The starting design was an antibody Fv, modelled with its heavy-chain CDR3 lying along a strand of the target and its light-chain CDR1 against another. The target was the Rho-binding antiterminator of Shewanella. Every structure and outcome here is a prediction, with no affinity measurement behind it.

The target sequence: MQSYTPINCDHHDYIELACVRGYPLIIILTDGSEVRGRALTTETRADHSEWLVVKTAVHQRSIRLDSIAKISTDIEGASFSSINLK

The starting Fv: VH: QVQLVQSGGGVVQPRRSLRLSCAASGFTFSDSDMHWVRQAPGKGLEWVAVIGSDGDKKYYADSVKGRFTVSRDNSKNTLYLQMNSLRAEDTSVYYCARTRKYDSPYVSGVHFLDTWGQGTLVTVSS VL: QPVLTQPPSASGSPGQRVTISCSGSSSNLLRSYINWYQQLPGTAPKLLIYSYDKRPSGVPDRFSGSKSGTSASLAISGLQSEDEAVYYCAAETFFDTQPFVFGGGTKLTVL

Predicted complex (target, then binder):
Amino acid sequence: MQSYTPINCDHHDYIELACVRGYPLIIILTDGSEVRGRALTTETRADHSEWLVVKTAVHQRSIRLDSIAKISTDIEGASFSSINLK
Amino acid sequence: QVQLVQSGGGVVQPRRSLRLSCAASGFTFSDSDMHWVRQAPGKGLEWVAVIGSDGDKKYYADSVKGRFTVSRDNSKNTLYLQMNSLRAEDTSVYYCARTRKYDSPYVSGVHFLDTWGQGTLVTVSS
Amino acid sequence: QPVLTQPPSASGSPGQRVTISCSGSSSNLLRSYINWYQQLPGTAPKLLIYSYDKRPSGVPDRFSGSKSGTSASLAISGLQSEDEAVYYCAAETFFDTQPFVFGGGTKLTVL
């Protein structure tokens, strides 16, 4: 388990935008895993790590921001189509 | 110790109704989302329905939407499936299953079905 | 039809290692966390592997799971006659109409 490293401010801004707009995201993690869901919010945990919260069908998933390699959305009119964070 | 015990199956005619029950023990039922999964004779597993832990969120496979209703009574630790307007293609063994959550250091909320009931056969025939 | 694809059958002799693959018709689904279920004849499915490679308590360590890009595998080493069963991979999705998807199943025969 690695210590949390804050992400680049510009990348954080894209994640916040996705949450405000409720974008459906495809999230690729640094280990190659994929998480899908509609962006809901970010949250800070007790160890000061920051997480992206997404909604799946009946559940929520959270992804630690520094483990995200890429986010994508295909929604029409989105401010971005994909952002590489790593 | 974790158990899901099913009841309520049987042979019914098309367009009739049947209610399945799934009684839970050995865990805090009200903390878990619950699923129904079915298996037609000689076929694979097909997801049917899910109900959230508090009973508010319900989702159905397209093949059963509008005909089946999933419900739960958390005071009785029991999950139900009301099956209306039954068709021959609904003939299956029906399983209830409990959702569990796994949290890694980097991703929380990875879900899977860890405990299954013994299955209840529903046969829809004339 | 499910988007997870498995070979319909696999076989091995006692003591050998057998690998069962799981691939998606779209790369998106297999990058979700993959679970494996064992269904012995006449019984309910039993969780064998969750989150790609995690074994629940009571599952022997000769069962292992792995991932490689958009593909997942279940490996059974030291094959035994009681391993004869149907094996299903499964993934959680974000779709309201199918929040879990199952592969078509692989019938394992022990020769």

Residues are numbered sequentially along each chain, not by an antibody scheme. Heavy-chain Y106 and S108 paired backbone to backbone with the target's R64 and S62, and the backbone of heavy-chain G109 hydrogen-bonded to target R61. The target loop from A57 to H59 met heavy-chain D33, V50, K57, Y59 and H111. Light-chain R31 paired with the backbone of target E34, light-chain E92 formed a salt bridge with target R61, and light-chain F94 rested on target R36 and T56.

Each mutant was built on the best design so far, which I'll call the baseline, and compared with it.

The first mutant, light-chain P99->W, was expected to be a far weaker binder. The proline had only grazed target A57, and with tryptophan the Fv could no longer be placed reliably. So slight a contact hardly explains that; perhaps the loop needed proline's rigidity, or lacked room for a large side chain.

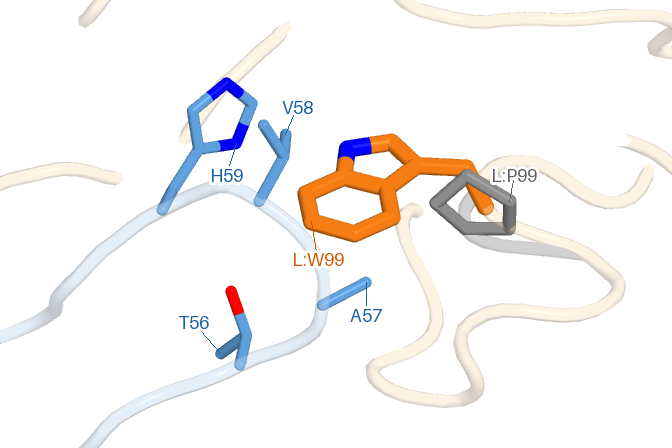
Light-chain P99->W, laid onto the earlier pose near target T56 to H59, with the old side chain gray, the new one orange and target residues blue. Throughout, dashed lines are the polar contacts of just the one model drawn; the description keeps to bonds found in a majority of the models.

Heavy-chain G109->S + H111->Y + light-chain N28->S + F94->Y came out far behind in the prediction. The original residues had met target R61, H59, E34 and the R36/T56 patch, respectively. The mutant had no trustworthy binding mode, and with so much altered at once, no single edit could be blamed.

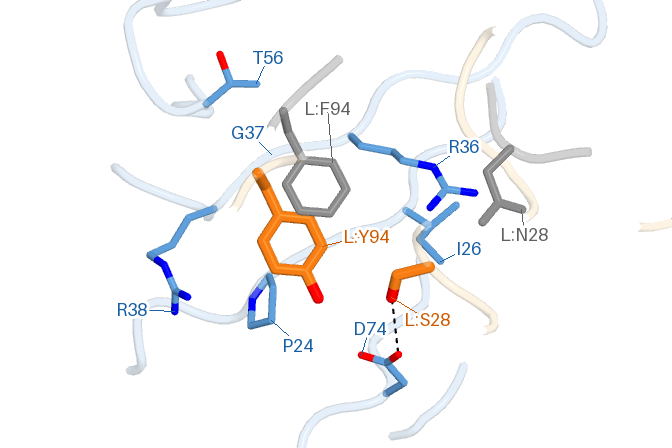
Light-chain F94->Y and N28->S, with target residues including P24, R36 and T56.

Light-chain F95->L + P99->K ranked far lower. Both positions had sat at the fringe of target A57, yet the complex became uncertain. Losing the proline again suggested that the shape of light-chain CDR3 mattered, although the phenylalanine edit may have contributed.

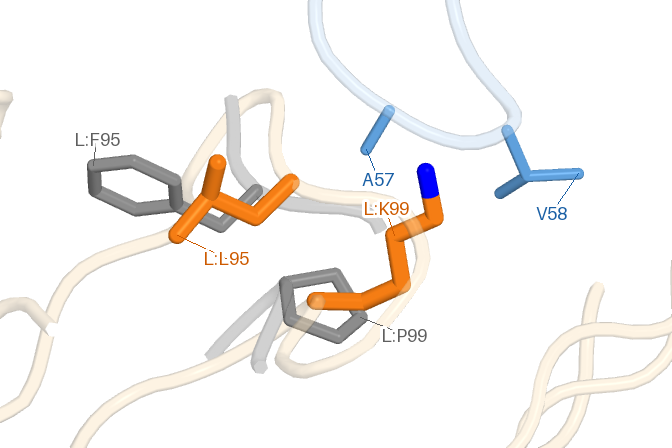
Light-chain P99->K and F95->L beside target A57 and V58.

With heavy-chain S108->T, the modelled interface improved. Serine had hydrogen-bonded to target R45. Threonine gave that up but kept the backbone pairing with target S62, added hydrogen bonds to that residue's side chain and backbone, and leaned against target W51. Its extra methyl group probably suited the tryptophan ring while orienting the hydroxyl toward S62. This mutant became the baseline.

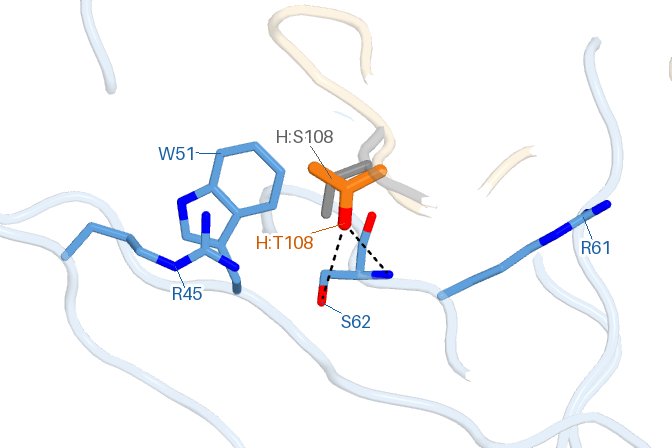
Heavy-chain S108->T among target R45, W51, R61 and S62.

Next door, heavy-chain G109->V gave a far poorer predicted binder. Glycine had held target R61 through its backbone, and with valine no dependable placement emerged. A greasy side chain that branches right beside the backbone may fit badly where the loop runs so close to the target strand.

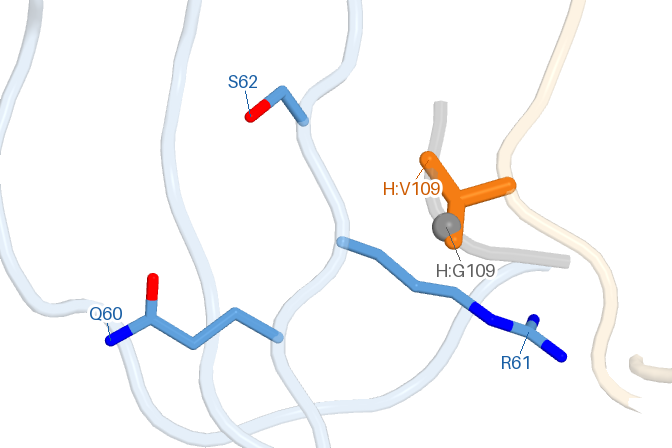
Heavy-chain G109->V, laid onto the earlier pose beside target Q60, R61 and S62.

Heavy-chain G52->S + G109->E + H111->N + light-chain Y33->E ranked far below the baseline. Heavy-chain G109 and H111 had hydrogen-bonded to target R61 and H59, while heavy-chain G52 skimmed target V58 and the light-chain tyrosine skimmed a patch including target L29 and V35. A charge beside those nonpolar residues could be costly, but the model was too uncertain to show a cause.

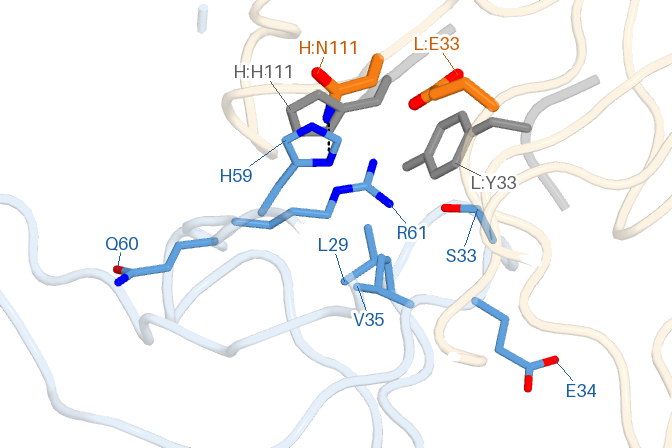
Light-chain Y33->E and heavy-chain H111->N, with target residues including L29, V35, H59 and R61.

Heavy-chain D103->S + T108->S was expected to be a weaker binder. Position 103 had no lasting contact before or after. Back as serine, position 108 kept its backbone pairing but lost target W51 and the additional bonds to target S62, and light-chain K67 lost a hydrogen bond to target S33. The reversal at 108 was the likelier cause, since threonine had helped on its own.

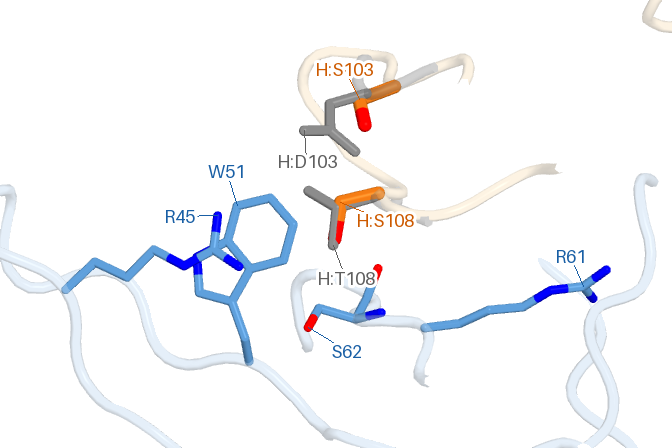
Heavy-chain T108->S and D103->S, with target R45, W51, R61 and S62.

Heavy-chain D33->T + K57->L + G109->N + light-chain L29->Q came out about level in the prediction. Threonine still touched target H59 but lacked aspartate's hydrogen bond. Leucine removed a positive charge near target K55 and settled against target V58. Asparagine reached the backbone of target Q60, and the glutamine's backbone bonded to target R36. Gains and losses may have cancelled, and the baseline stayed.

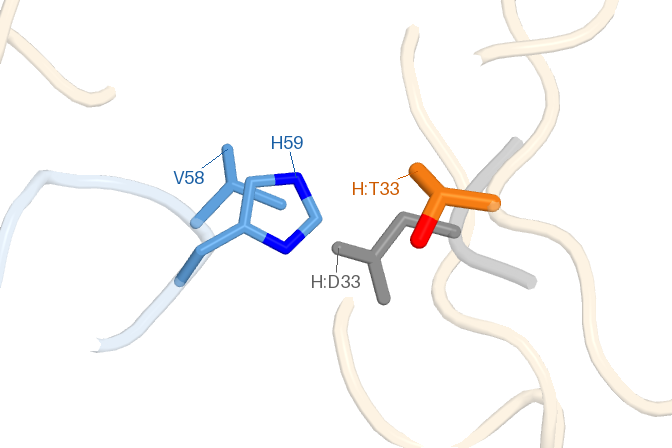
Heavy-chain D33->T beside target V58 and H59.

With heavy-chain G52->Q + G109->S, the modelled interface deteriorated. The new side chains found hydrogen bonds to the target backbone, at V58 and Q60 respectively. However, heavy-chain V50 came away from target V58, and heavy-chain Y59 lost both its packing and its hydrogen bond at target A57. The new bonds apparently did not repay the rearrangement around them.

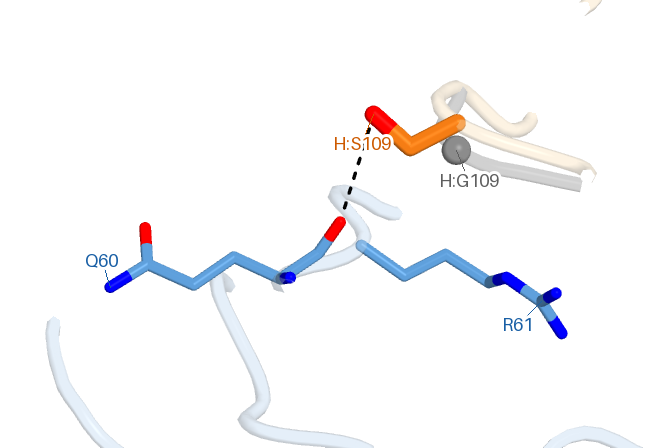
Heavy-chain G109->S next to target Q60 and R61.

Heavy-chain T108->Y + light-chain Y33->Q was a much poorer predicted binder. Threonine had fitted closely against target W51 and S62, whereas the light-chain tyrosine had made only glancing contacts. No convincing complex remained. An aromatic ring was plausibly too large for the threonine's niche, though that edit was not tested alone.

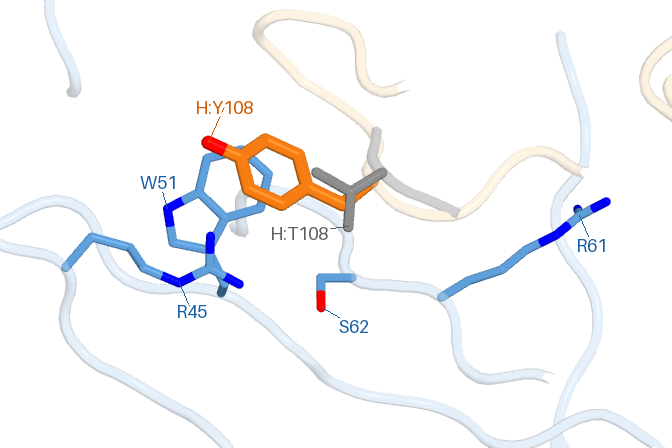
Heavy-chain T108->Y among target R45, W51, R61 and S62.

Heavy-chain H111->Y + light-chain N28->S came out ahead in the prediction. Tyrosine lay against target H59 without histidine's hydrogen bond, and serine kept the backbone bond to target R36 that asparagine made in the baseline. Elsewhere, light-chain L29 gained contact with target I26 and D74, and light-chain S32 bonded to target R61, while heavy-chain V50 and Y59 lost contacts at target V58 and A57. The benefit may have come from this shift toward the light chain. Both edits were carried forward, although they had earlier belonged to a mutant that fared badly.

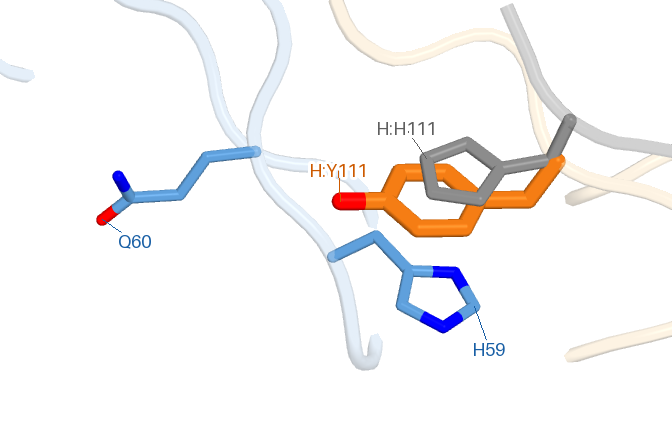
Heavy-chain H111->Y beside target H59 and Q60.

Heavy-chain G52->L + V110->I + light-chain F94->H + F95->S ranked higher. In the baseline, light-chain F94 had lain on target P24, G37 and T56; histidine lay on target R36 instead. The other edited residues made only marginal contact. Light-chain S28 gained hydrogen bonds to target E34 and R36, and light-chain R31 regained its backbone pairing with E34, as the recent contacts of light-chain L29 and S32 disappeared. Better seating along that strand was a plausible reason, though no edit could be singled out. The whole set entered the baseline.

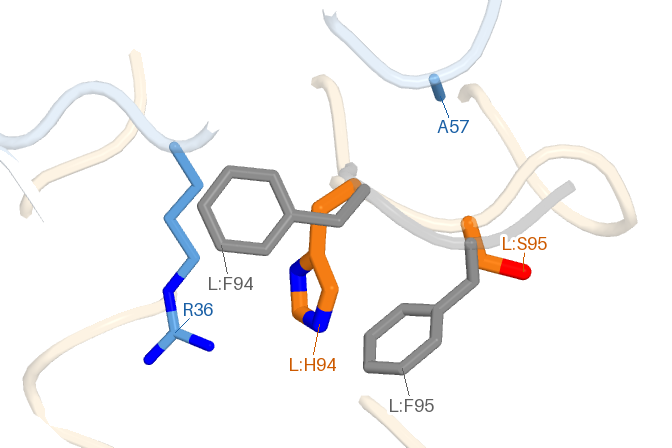
Light-chain F94->H and F95->S near target R36 and A57, with the old binder laid onto the new pose.

Heavy-chain T108->N + G109->T + I110->E + Y111->S was expected to be a far weaker binder. This rewrote the stretch that had faced target W51, S62, R61 and H59, and the Fv lost any well-defined position. Threonine at 109 branches as valine does, but replacing the side chains at 108 and 111 could have mattered as much.

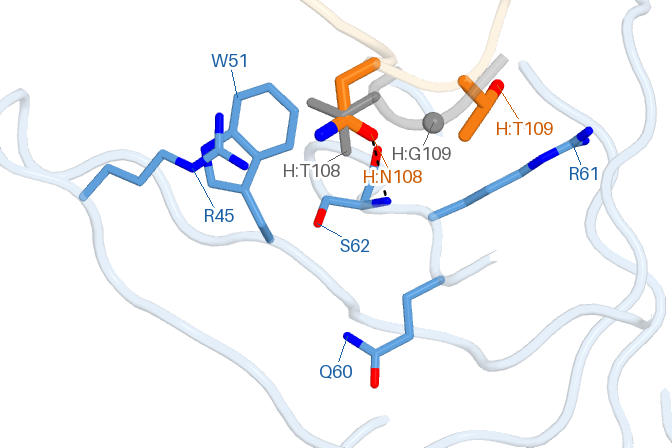
Heavy-chain T108->N and G109->T, with target R45, W51 and Q60 to S62.

Heavy-chain T99->L + light-chain L30->I + H94->Y + D96->T ranked about the same as the baseline. Tyrosine took over histidine's contact with target R36, threonine drew closer to target A57, leucine just reached target H59, and isoleucine stayed clear of the interface. Against that, heavy-chain V107 slipped off target R61 and light-chain P99 off target V58. It looked like an even trade, and the edits were not kept.

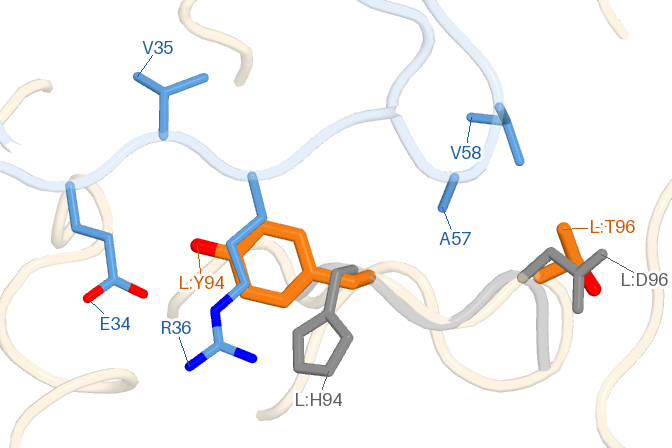
Light-chain H94->Y and D96->T near target E34 to R36, A57 and V58.

Heavy-chain Y106->Q + V107->E + G109->E + light-chain H94->M came out far behind in the prediction. The tyrosine had spanned target M1, R64 and S67 and bonded to the backbone of target Q2; the others had met target R61 or R36. The mutant could not be positioned with any certainty. Glutamates near an arginine might look attractive, but any such attraction seemed insufficient to offset the disruption.

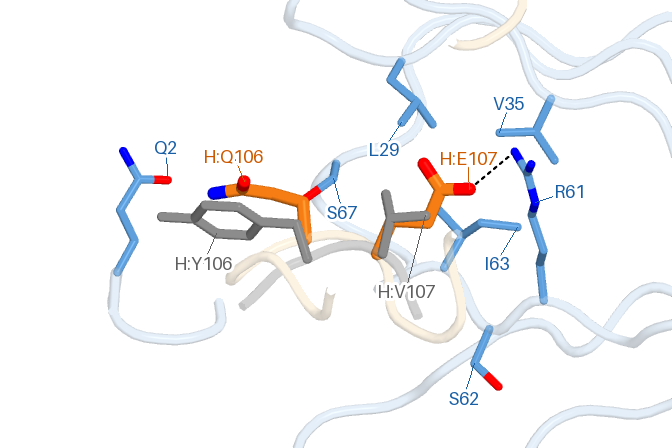
Heavy-chain Y106->Q and V107->E, with target residues including Q2, R61, I63 and S67.

Heavy-chain D56->S + G109->N was neither a better nor a poorer predicted binder. Position 56 stayed out of steady contact. Asparagine again bonded to the backbone of target Q60 while preserving the link to target R61, but heavy-chain T108 lost its bond to the side chain of target S62, and some light-chain packing loosened. Position 109 could evidently hold this small polar residue, though the baseline kept glycine.

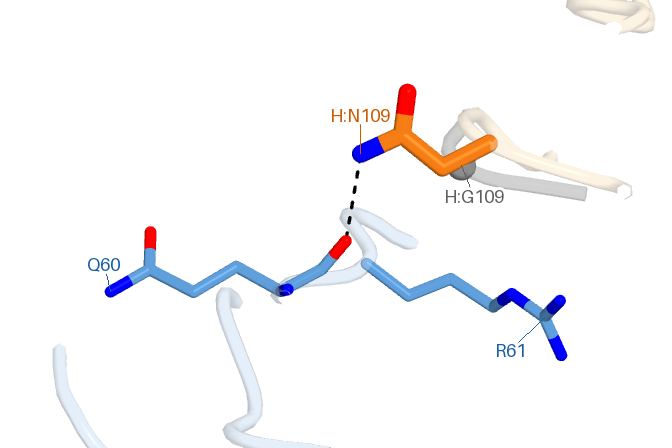
Heavy-chain G109->N beside target Q60 and R61.

Light-chain L30->I, on its own, left the ranking essentially unchanged. Neither leucine nor its isomer engaged the target consistently, so there was probably little to gain or lose. The leucine stayed.

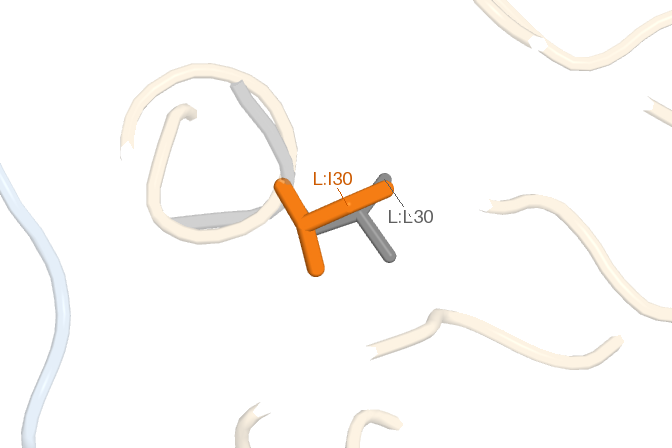
Light-chain L30->I, with no target residue near enough to draw.

Heavy-chain G109->D + light-chain Y33->F came out roughly even in the prediction. Aspartate lay against target Q60 and R61 and kept the backbone bond, without forming a salt bridge. Phenylalanine gave up tyrosine's hydrogen bond to target S33, stayed on R61 and picked up target V35. Heavy-chain T108 again lost a bond to target S62, and light-chain P99 left target V58. These exchanges seemed to balance, and neither edit was adopted.

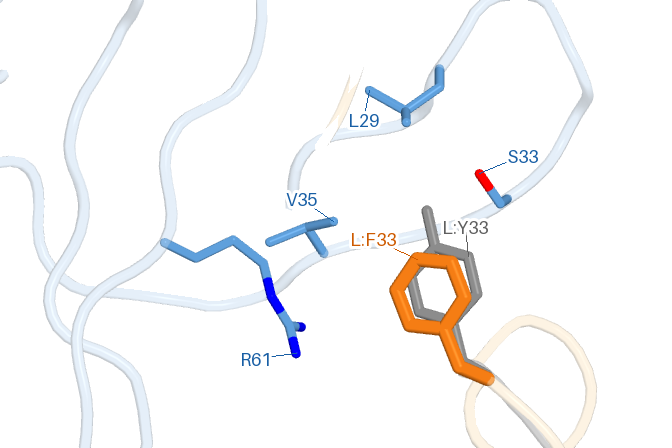
Light-chain Y33->F among target L29, S33, V35 and R61.

The best design overall therefore carried heavy-chain G52->L + S108->T + V110->I + H111->Y + light-chain N28->S + F94->H + F95->S. It was expected to be a far stronger binder than the starting Fv, and its interface was modelled with confidence.

Its sequence: VH: QVQLVQSGGGVVQPRRSLRLSCAASGFTFSDSDMHWVRQAPGKGLEWVAVILSDGDKKYYADSVKGRFTVSRDNSKNTLYLQMNSLRAEDTSVYYCARTRKYDSPYVTGIYFLDTWGQGTLVTVSS VL: QPVLTQPPSASGSPGQRVTISCSGSSSSLLRSYINWYQQLPGTAPKLLIYSYDKRPSGVPDRFSGSKSGTSASLAISGLQSEDEAVYYCAAETHSDTQPFVFGGGTKLTVL

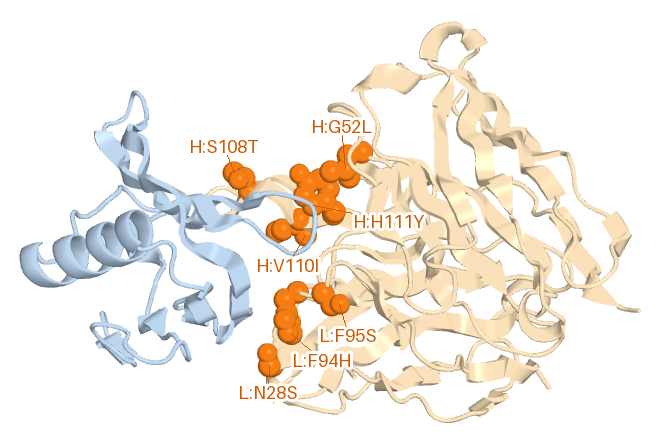
The whole final complex, with the target pale blue, the binder pale orange and the side chains that differ from the start as orange spheres.

So what did this target want from a binder? The predictions favored a heavy-chain CDR3 running backbone to backbone along the target strand from R61 to R64. Within that loop, the clearest preference was for threonine at 108, offering a methyl group to target W51 and a hydroxyl to target S62; it was the only gain traced to a single edit. Around it, the best design had an aromatic Y106 reaching the target's N-terminus, a nonpolar V107 on target R61, and glycine at 109. Asparagine and aspartate were tolerated at 109 alongside other edits, without a net gain.

Beyond that strand, the favored design held target H59 with the ring of heavy-chain Y111 and a hydrogen bond from heavy-chain D33, and met target R61 with acidic light-chain E92 and aromatic light-chain Y33. Target E34 and R36 were engaged by a small polar light-chain S28, by light-chain R31, and by a ring at light-chain 94, where histidine or tyrosine could sit. These preferences were less certain, resting on combined edits or on contacts alone.

The predictions argued against valine at heavy-chain 109 and tryptophan in place of light-chain P99, each very damaging by itself. Combined edits also cast suspicion on threonine or glutamate at heavy-chain 109, a bulky residue at heavy-chain 108, and loss of the ring at heavy-chain 106 or light-chain 33. Above all, they favored side chains that fitted around the backbone pairing and left it intact.